The target is the ethyl tert-butyl ether degradation protein EthD from Helotiales.

Target sequence: MASQEIVVTLLYPATEKFDMNYYLTSHMATVEKQFTPTGLTKWQVVKAAPDTGYSTVCHLWFKSKEAADECFASAGNIMADIPNYTDVKPVTIGGQVVGGN

Starting antibody Fv, with heavy (HC) and light (LC) chains each numbered sequentially: VH: QVQLQQSGPEDVKPGASVKISCKASGYSITSSHYTWNWVKQSPGKGLEWLAHIMSYGVTTYNPSLKSRATLTVDKSSSTVYLELRSLTSEDSSVYYCARADNYKLQDGLEYWGQGTTVTVSS VL: DIVMTQTPSSLPVSLGDQASISCRSSQSLHKWSPFVDLEWYLQKPGQSPKLLIYKVSTRFSGVPDRFSGSGSGTDFTLKISRVEAEDLGIYYCFQSSNRPYTFGAGTKLELK

Predicted starting complex, target first:
């Protein structure tokens, strides 16, 4: 059967204000603790290359779309934390994993 | 005071191209948290989002444009352009530019130009 | 494409009335995103649209508190607690959660 696994990618537009240490040690720690029981399976944060128009990219893997929807429905505290590390709203892209190794 | 000043009305024939300008004043358009949007309004069809461009040139287009559009930014003049090619009568509309600003998680199309009327007639 | 269905298409009111405008999306606006990017715009005759509400319920700067937005999932509502003459015009909902971004067809708020 095809994988039910999905990825949501958050792309933060370039900004002078992105506190990477806070993001990795506080924000993502909260995301991991809160979302893992419901179906987050992996996260990865990338410091984007210069001149891409983005500063930070976050990939979130979920076991299914239903798991991701459940996580996002309860993400009020996580959304409220964004101003503590950046002043921009990320662009989000999501989809089903259709290949990989 | 952000002001978006668009170029004047265009009367063109089918098959032609137009390039509509949208000049920003009161801000630099190079800030990474702005997106510059274009919206079409035709009688009886309401509002249609066409495309946006970010300050670093990343663009997204509505598929309804069928690859006939190009957005560009001229940082030196603080001007954003929409080029529409291969025009038909269906392209006769008012075209608005509008700016969104993701700063402090504010979004939405906060400031709009006055609109540019494009008339395509044979 | 996400279809945004507004009801009613025309809403006759008297000044001082409460008004309520519905916007329903063909899909959840939470799809693939923790953000719900649902906005309301007012367009008065001869003018460009103006932003009223973003993120479902947040009033844009300078918008009176008689305007309120609410909703989740697929169902969204704009309310005006006491309609004033300056509130007359066409109201549009707009989603910018999924590309292409889409507007509702509009609701004309007009005097009886």
């Amino acid at each position: 059967m095809a994988s039910q696994e999905i990825v949501v990618t958050l792309l933060y537009p370039a900004t002078e204000k992105f506190d990477m240490n806070y993001y990795l040690t506080s924000h993502m720690a909260t995301v991991e603790k809160q979302f893992t029981p419901t179906g987050l399976t992996k996260w990865q944060v990338v410091k984007a290359a210069p001149d891409t128009g983005y500063s930070t990219v976050c990939h979130l893997w979920f076991k299914s779309k239903e798991a991701a929807d459940e996580c996002f429905a309860s993400a009020g505290n996580i959304m409220a934390d964004i101003p503590n590390y950046t002043d921009v709203k990320p662009v989000t892209i999501g989809g089903q994993v259709v290949g990989g190794n | 005071q952000v002001q978006l000043q668009q170029s004047g009305p265009e009367d063109v024939k089918p098959g032609a191209s137009v390039k509509i300008s949208c000049k920003a004043s009161g801000y630099s358009i190079t800030s990474s948290h702005y997106t510059w949007n274009w919206v079409k309004q035709s009688p009886g069809k309401g509002l249609e989002w066409l495309a946006h461009i970010m300050s670093y040139g990343v663009t997204t287009y509505n598929p309804s444009l069928k690859s006939r559009a190009t957005l560009t930014v001229d940082k030196s003049s603080s001007t954003v352009y929409l080029e529409l090619r291969s025009l038909t009568s269906e392209d006769s509309s008012v075209y608005y530019c509008a700016r969104a600003d993701n700063y402090k998680l504010q979004d939405g199309l906060e400031y709009w130009g006055q609109g540019t009327t494009v008339t395509v007639s044979s | 494409d996400i279809v945004m269905t507004q009801t009613p298409s025309s809403l006759p009111v008297s000044l001082g009335d409460q008004a309520s405008i519905s916007c329903r999306s063909s899909q959840s606006l939470h799809k693939w995103s923790p953000f719900v990017d649902l906005e309301w715009y007012l367009q008065k005759p001869g003018q460009s649209p103006k932003l009223l509400i973003y993120k479902v319920s947040t009033r844009f700067s300078g918008v009176p508190d008689r305007f309120s937005g609410s909703g989740s999932g697929t169902d969204f509502t704009l309310k005006i607690s006491r309609v004033e003459a300056e509130d007359l015009g066409i109201y549009y909902c707009f989603q910018s959660s999924n590309r292409p971004y889409t507007f509702g067809a509009g609701t004309k708020l007009e005097l009886k």

All structures and effects described here come from computational prediction, and none has been measured.

## Mutant 1: LC P34→L

With LC P34→L in CDR-L1, predicted affinity is lower than for the starting design, which remains the current lead. The proline packs against target F72 and M79, whereas the leucine mutant cannot be placed with confidence. Leucine is also hydrophobic, so the proline's compact shape or its restraint of the backbone may be what matters.

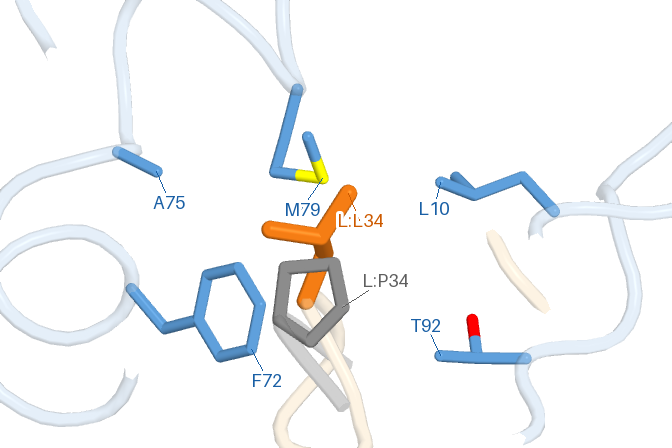
LC P34→L with target F72, A75 and M79, showing the old side chain in gray, the new one in orange and target residues in blue. In every panel, a dashed line is a polar contact in that particular model; the text follows the consensus of the predictions, so the two can differ.

## Mutant 2: LC F35→P

The neighboring replacement, LC F35→P, is predicted to be deleterious. The phenylalanine rests against target M79, I82, K89 and P90, a largely nonpolar surface suited to an aromatic ring. The mutant has no reliable pose, but proline probably covers less of this surface and may distort the loop.

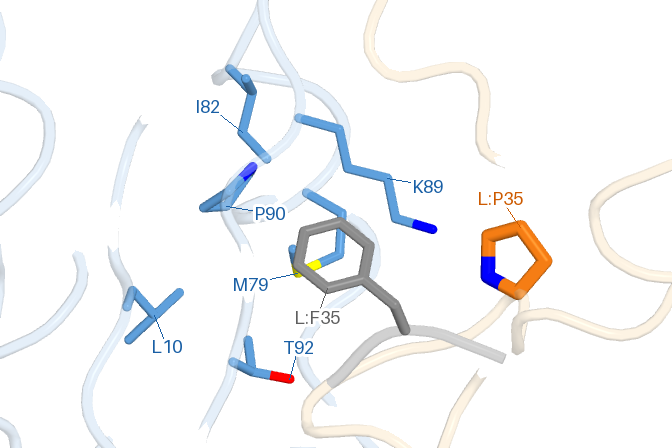
LC F35→P, overlaid on the earlier design's pose, with target M79, I82, K89 and P90.

## Mutant 3: HC K104→Q

HC K104→Q in CDR-H3 is predicted to be neutral and is not retained. The lysine only grazes target D87, and the glutamine makes no consistent contact. Despite the nearby acid, the positive charge appears to contribute little.

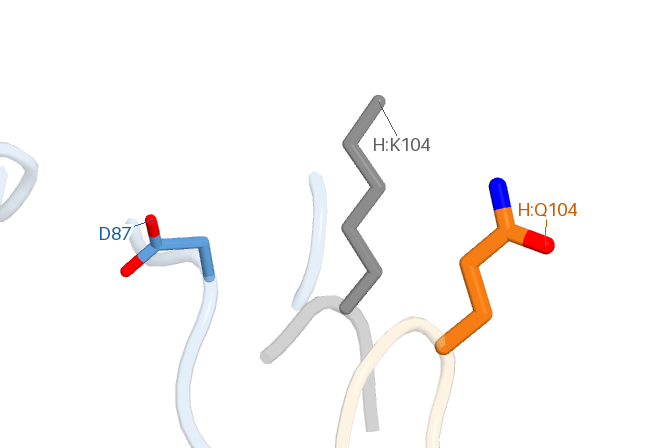
HC K104→Q with target D87.

## Mutant 4: HC N102→Q, HC Q106→T, LC K31→E

The mutant combining HC N102→Q, HC Q106→T and LC K31→E is predicted to bind much more tightly and becomes the current lead. In CDR-H3, the longer HC Q102 keeps the asparagine's contact with target K89 and also reaches V88. HC T106 brushes target K89, where the glutamine had no stable contact, and HC Y103 gains packing on target P83.

In CDR-L1, LC E31 packs against target K65, which the lysine had scarcely reached. Exchanging a like charge for an opposite one plausibly helps, although the gain cannot be assigned to any single replacement.

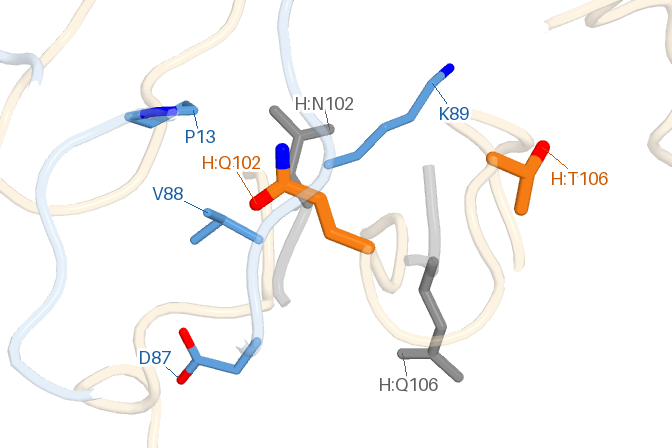
HC N102→Q and HC Q106→T with target D87, V88 and K89.

## Mutant 5: HC S32→I

Predicted affinity is lower after HC S32→I in CDR-H1. In the current lead, the serine hydrogen-bonds to target T15 and D87, while isoleucine only packs on T15. HC H33, Q102 and Y103 lose packing on target D87, K89 and P83, respectively. CDR-L1 gains contacts with target A73 and the D69 region, but LC E31 comes close to the like charge of D69. The polar site appears to favor a hydroxyl group.

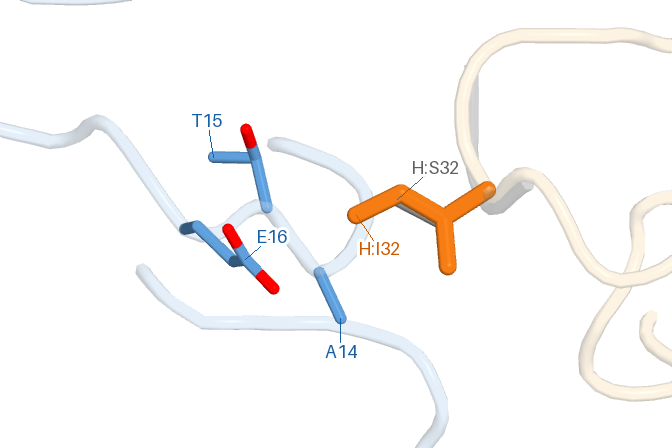
HC S32→I with target A14, T15 and E16, the old binder overlaid on the new pose.

## Mutant 6: HC M54→W

HC M54→W in CDR-H2 is predicted to be strongly deleterious. The flexible methionine packs on target P13, and no dependable pose emerges with tryptophan. The rigid indole may be too large for the available space.

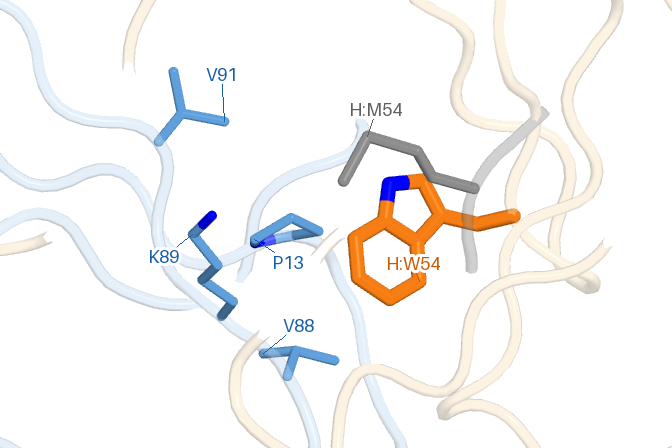
HC M54→W with target P13, V88, K89 and V91.

## Mutant 7: HC Y56→S, LC E31→D, LC P34→E

Together, HC Y56→S, LC E31→D and LC P34→E give a much lower predicted affinity. In CDR-H2, the tyrosine's packing on target A14 shrinks to glancing serine contacts with A14 and G53. LC D31 forms a salt bridge with target K65 but also approaches the acidic D69. LC E34 still packs on target F72 and M79 and adds A75, yet places a charge against nonpolar residues. HC Y103 also loses target P83. Several of these changes could contribute, and the salt bridge evidently does not offset them.

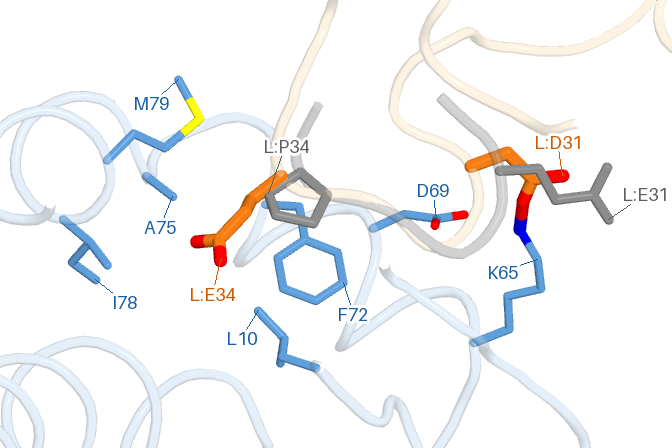
LC P34→E and LC E31→D with target K65, D69, F72, A75 and M79.

## Mutant 8: HC Q102→E, HC T106→R, HC D107→F

A CDR-H3 carrying HC Q102→E, T106→R and D107→F is predicted to bind far more weakly. In the current lead, all three positions meet target K89: Q102 packs on it and on V88, T106 touches it lightly, and D107 forms a salt bridge. The mutant's pose is uncertain. Removing the aspartate and placing an arginine near the lysine are plausible causes, but neither is tested alone.

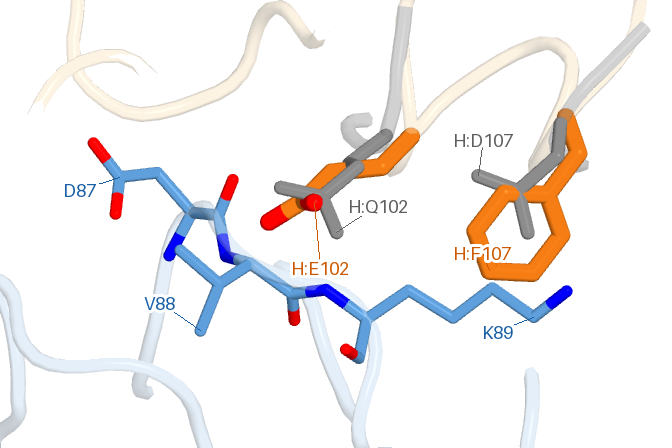
HC Q102→E and HC D107→F, overlaid on the earlier design's pose, with target D87, V88 and K89.

## Mutant 9: LC P34→G

For LC P34→G, predicted affinity is much lower, and the complex is not confidently modelled. Glycine removes the ring that packs on target F72 and M79 and frees the backbone. Considered with the leucine and glutamate mutants, this suggests that the site favors proline's combination of rigidity and compact nonpolar surface.

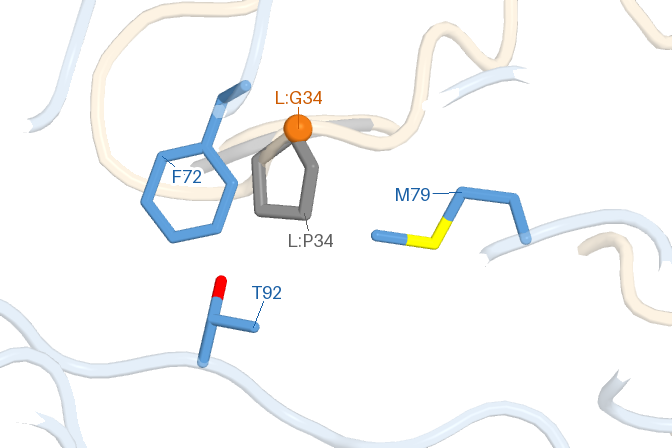
LC P34→G with target F72, M79 and T92.

## Mutant 10: HC S32→F

The HC S32→F mutant is predicted to bind much more weakly and yields no trustworthy pose. Like isoleucine, phenylalanine cannot reproduce the serine's side-chain hydrogen bonding at target T15 and D87. Its greater bulk may also crowd these target loops.

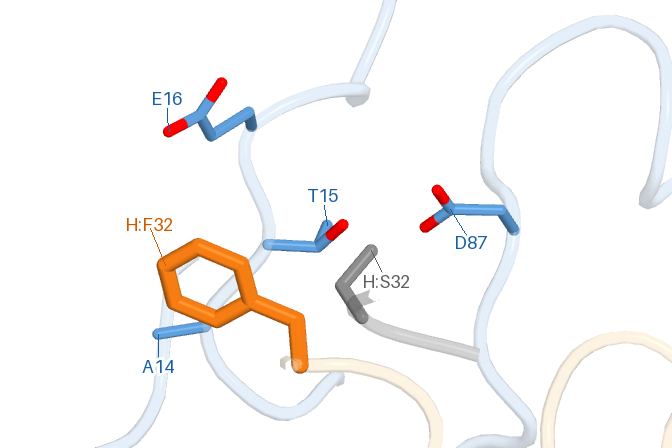
HC S32→F with target A14, T15, E16 and D87.

## Mutant 11: HC S32→A, HC T106→V, LC R99→E

The combination of HC S32→A, HC T106→V and LC R99→E is predicted to be highly deleterious. None of the new residues holds a consistent contact, so the serine's hydrogen bonds, the threonine's light touch on target K89 and the packing of CDR-L3 R99 on target V91 all disappear. Packing on target V88, P83 and T92 is lost elsewhere, despite gains at K89, A73 and D69. Alanine adds no bulk, so the result is consistent with a role for the HC S32 hydroxyl, though it does not isolate one.

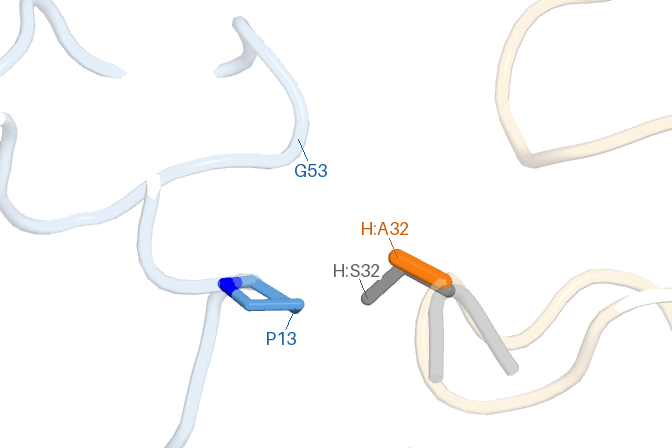
HC S32→A with target P13 and G53, the old binder overlaid on the new pose.

## Mutant 12: HC Q102→F

Predicted affinity is essentially unchanged by HC Q102→F, and the current lead keeps its glutamine. The ring preserves packing on target V88 and K89 and adds I82, but HC L105 loses its own contact with I82. Elsewhere, contacts with target P13 and A73 appear, those with P83 and T92 lapse, and LC E31 nears the like-charged target D69. The position tolerates an aromatic residue, with gains and losses that seem to cancel.

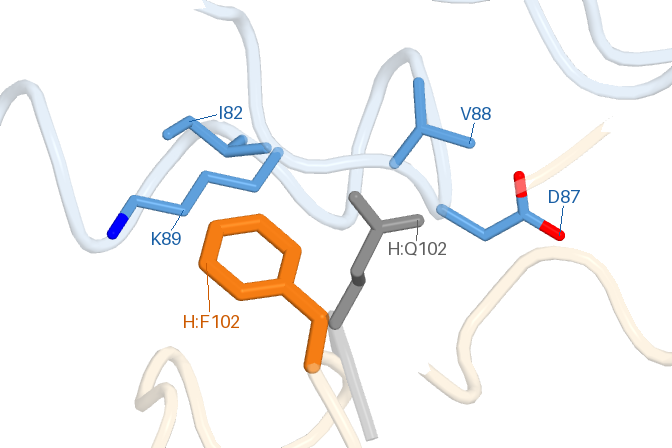
HC Q102→F with target I82, D87, V88 and K89.

## Mutant 13: HC S55→G, HC Y56→D, LC S33→F

With HC S55→G, HC Y56→D and LC S33→F, the antibody is predicted to bind more weakly. Both CDR-H2 positions lose target A14, which the serine skimmed and the tyrosine packed against. In CDR-L1, the phenylalanine makes less contact with target T92 than the smaller serine did. The antibody also adopts a different pose, so these losses cannot be read as purely local effects.

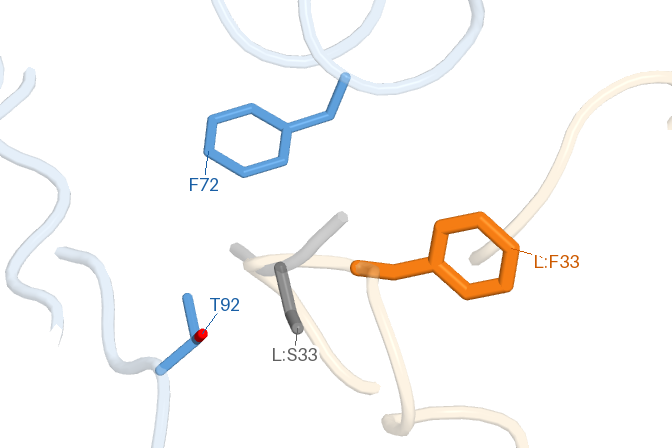
LC S33→F with target F72 and T92.

## Mutant 14: HC V58→L

HC V58→L in CDR-H2 is predicted to be beneficial, and this mutant becomes the current lead. Valine packs on target G53, which has no side chain, whereas the longer leucine reaches the rings of target P13 and Y54. HC Q102 also gains a hydrogen bond to the backbone of target K89. Better hydrophobic packing is a likely explanation, perhaps aided by that bond.

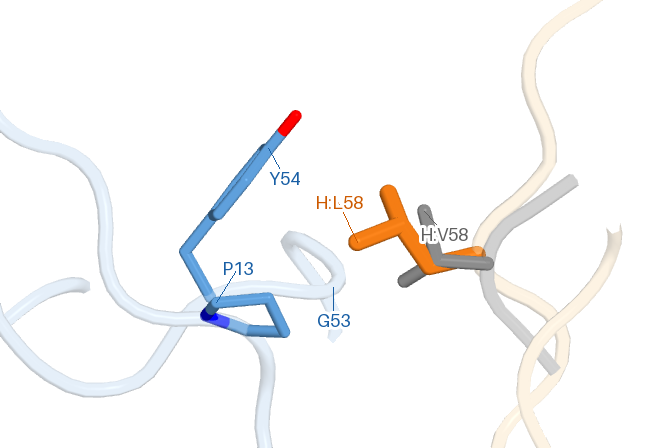
HC V58→L with target P13, G53 and Y54.

## Mutant 15: HC T60→I

Further along CDR-H2, HC T60→I lowers predicted affinity. The threonine has no persistent target contact, and isoleucine reaches target Y54 and V91 only marginally. HC Y56 gains packing on target T15, while HC L105 loses it on P83. These small shifts do not clearly explain the decline.

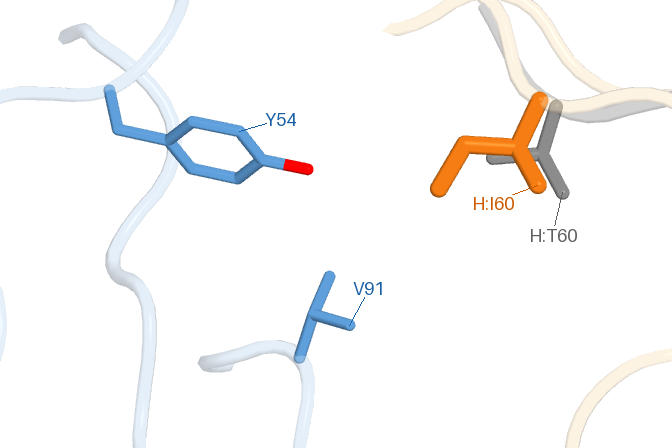
HC T60→I with target Y54 and V91.

## Mutant 16: LC S96→L

LC S96→L in CDR-L3 is predicted to be severely deleterious. The serine makes only slight contact with target K89, and the mutant's placement is unreliable. So minor a contact does not account for the effect; leucine may instead disturb the surrounding antibody loops.

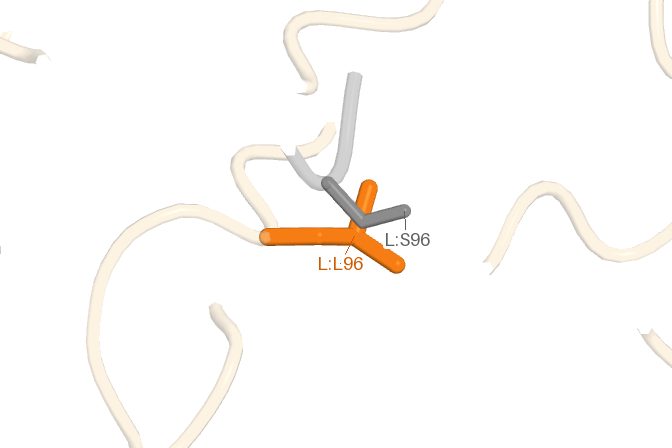
LC S96→L, with no target residue close enough to be drawn.

## Final design and target preferences

The best design is mutant 14, which carries HC V58→L, HC N102→Q, HC Q106→T and LC K31→E. Its predicted affinity is much higher than that of the starting design, and its interface is modelled with moderate confidence.

Final sequence: VH: QVQLQQSGPEDVKPGASVKISCKASGYSITSSHYTWNWVKQSPGKGLEWLAHIMSYGLTTYNPSLKSRATLTVDKSSSTVYLELRSLTSEDSSVYYCARADQYKLTDGLEYWGQGTTVTVSS VL: DIVMTQTPSSLPVSLGDQASISCRSSQSLHEWSPFVDLEWYLQKPGQSPKLLIYKVSTRFSGVPDRFSGSGSGTDFTLKISRVEAEDLGIYYCFQSSNRPYTFGAGTKLELK

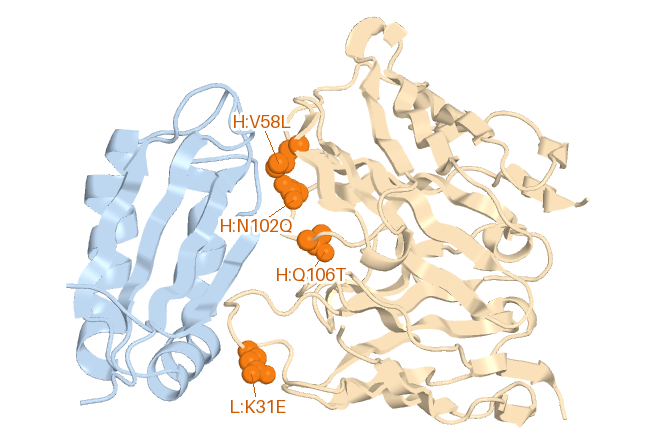
The final complex, with the target in pale blue, the antibody in pale orange and side chains that differ from the start as orange spheres.

The predictions favor a binder that surrounds target K89, with acids at HC 107 and LC 37 for salt bridges and glutamine at HC 102 for packing and a backbone hydrogen bond, although phenylalanine is tolerated there. They also favor proline at LC 34 and an aromatic ring at LC 35 over the nonpolar surface of target F72, M79, I82 and P90. LC E31 pairs with target K65, but lies near enough to D69 to risk repulsion. LC W32, against target I6, K65, G94 and G95, and HC Y103 and L105, around target P83, add broad packing, though these three and LC D37 are never varied.

Around target P13 and Y54, the preference is for medium-sized, flexible hydrophobic side chains, namely HC M54 and L58. HC Y56 covers target A14 and hydrogen-bonds to E16, and target D87 is best met by the small hydroxyl side chain of HC S32.

The predictions argue against replacing LC P34 or F35, removing the HC S32 hydroxyl, or adding hydrophobic bulk at HC 54, HC 60 or LC 96. Replacing HC Y56 or D107 also appears unfavorable, although that evidence comes only from combined mutants.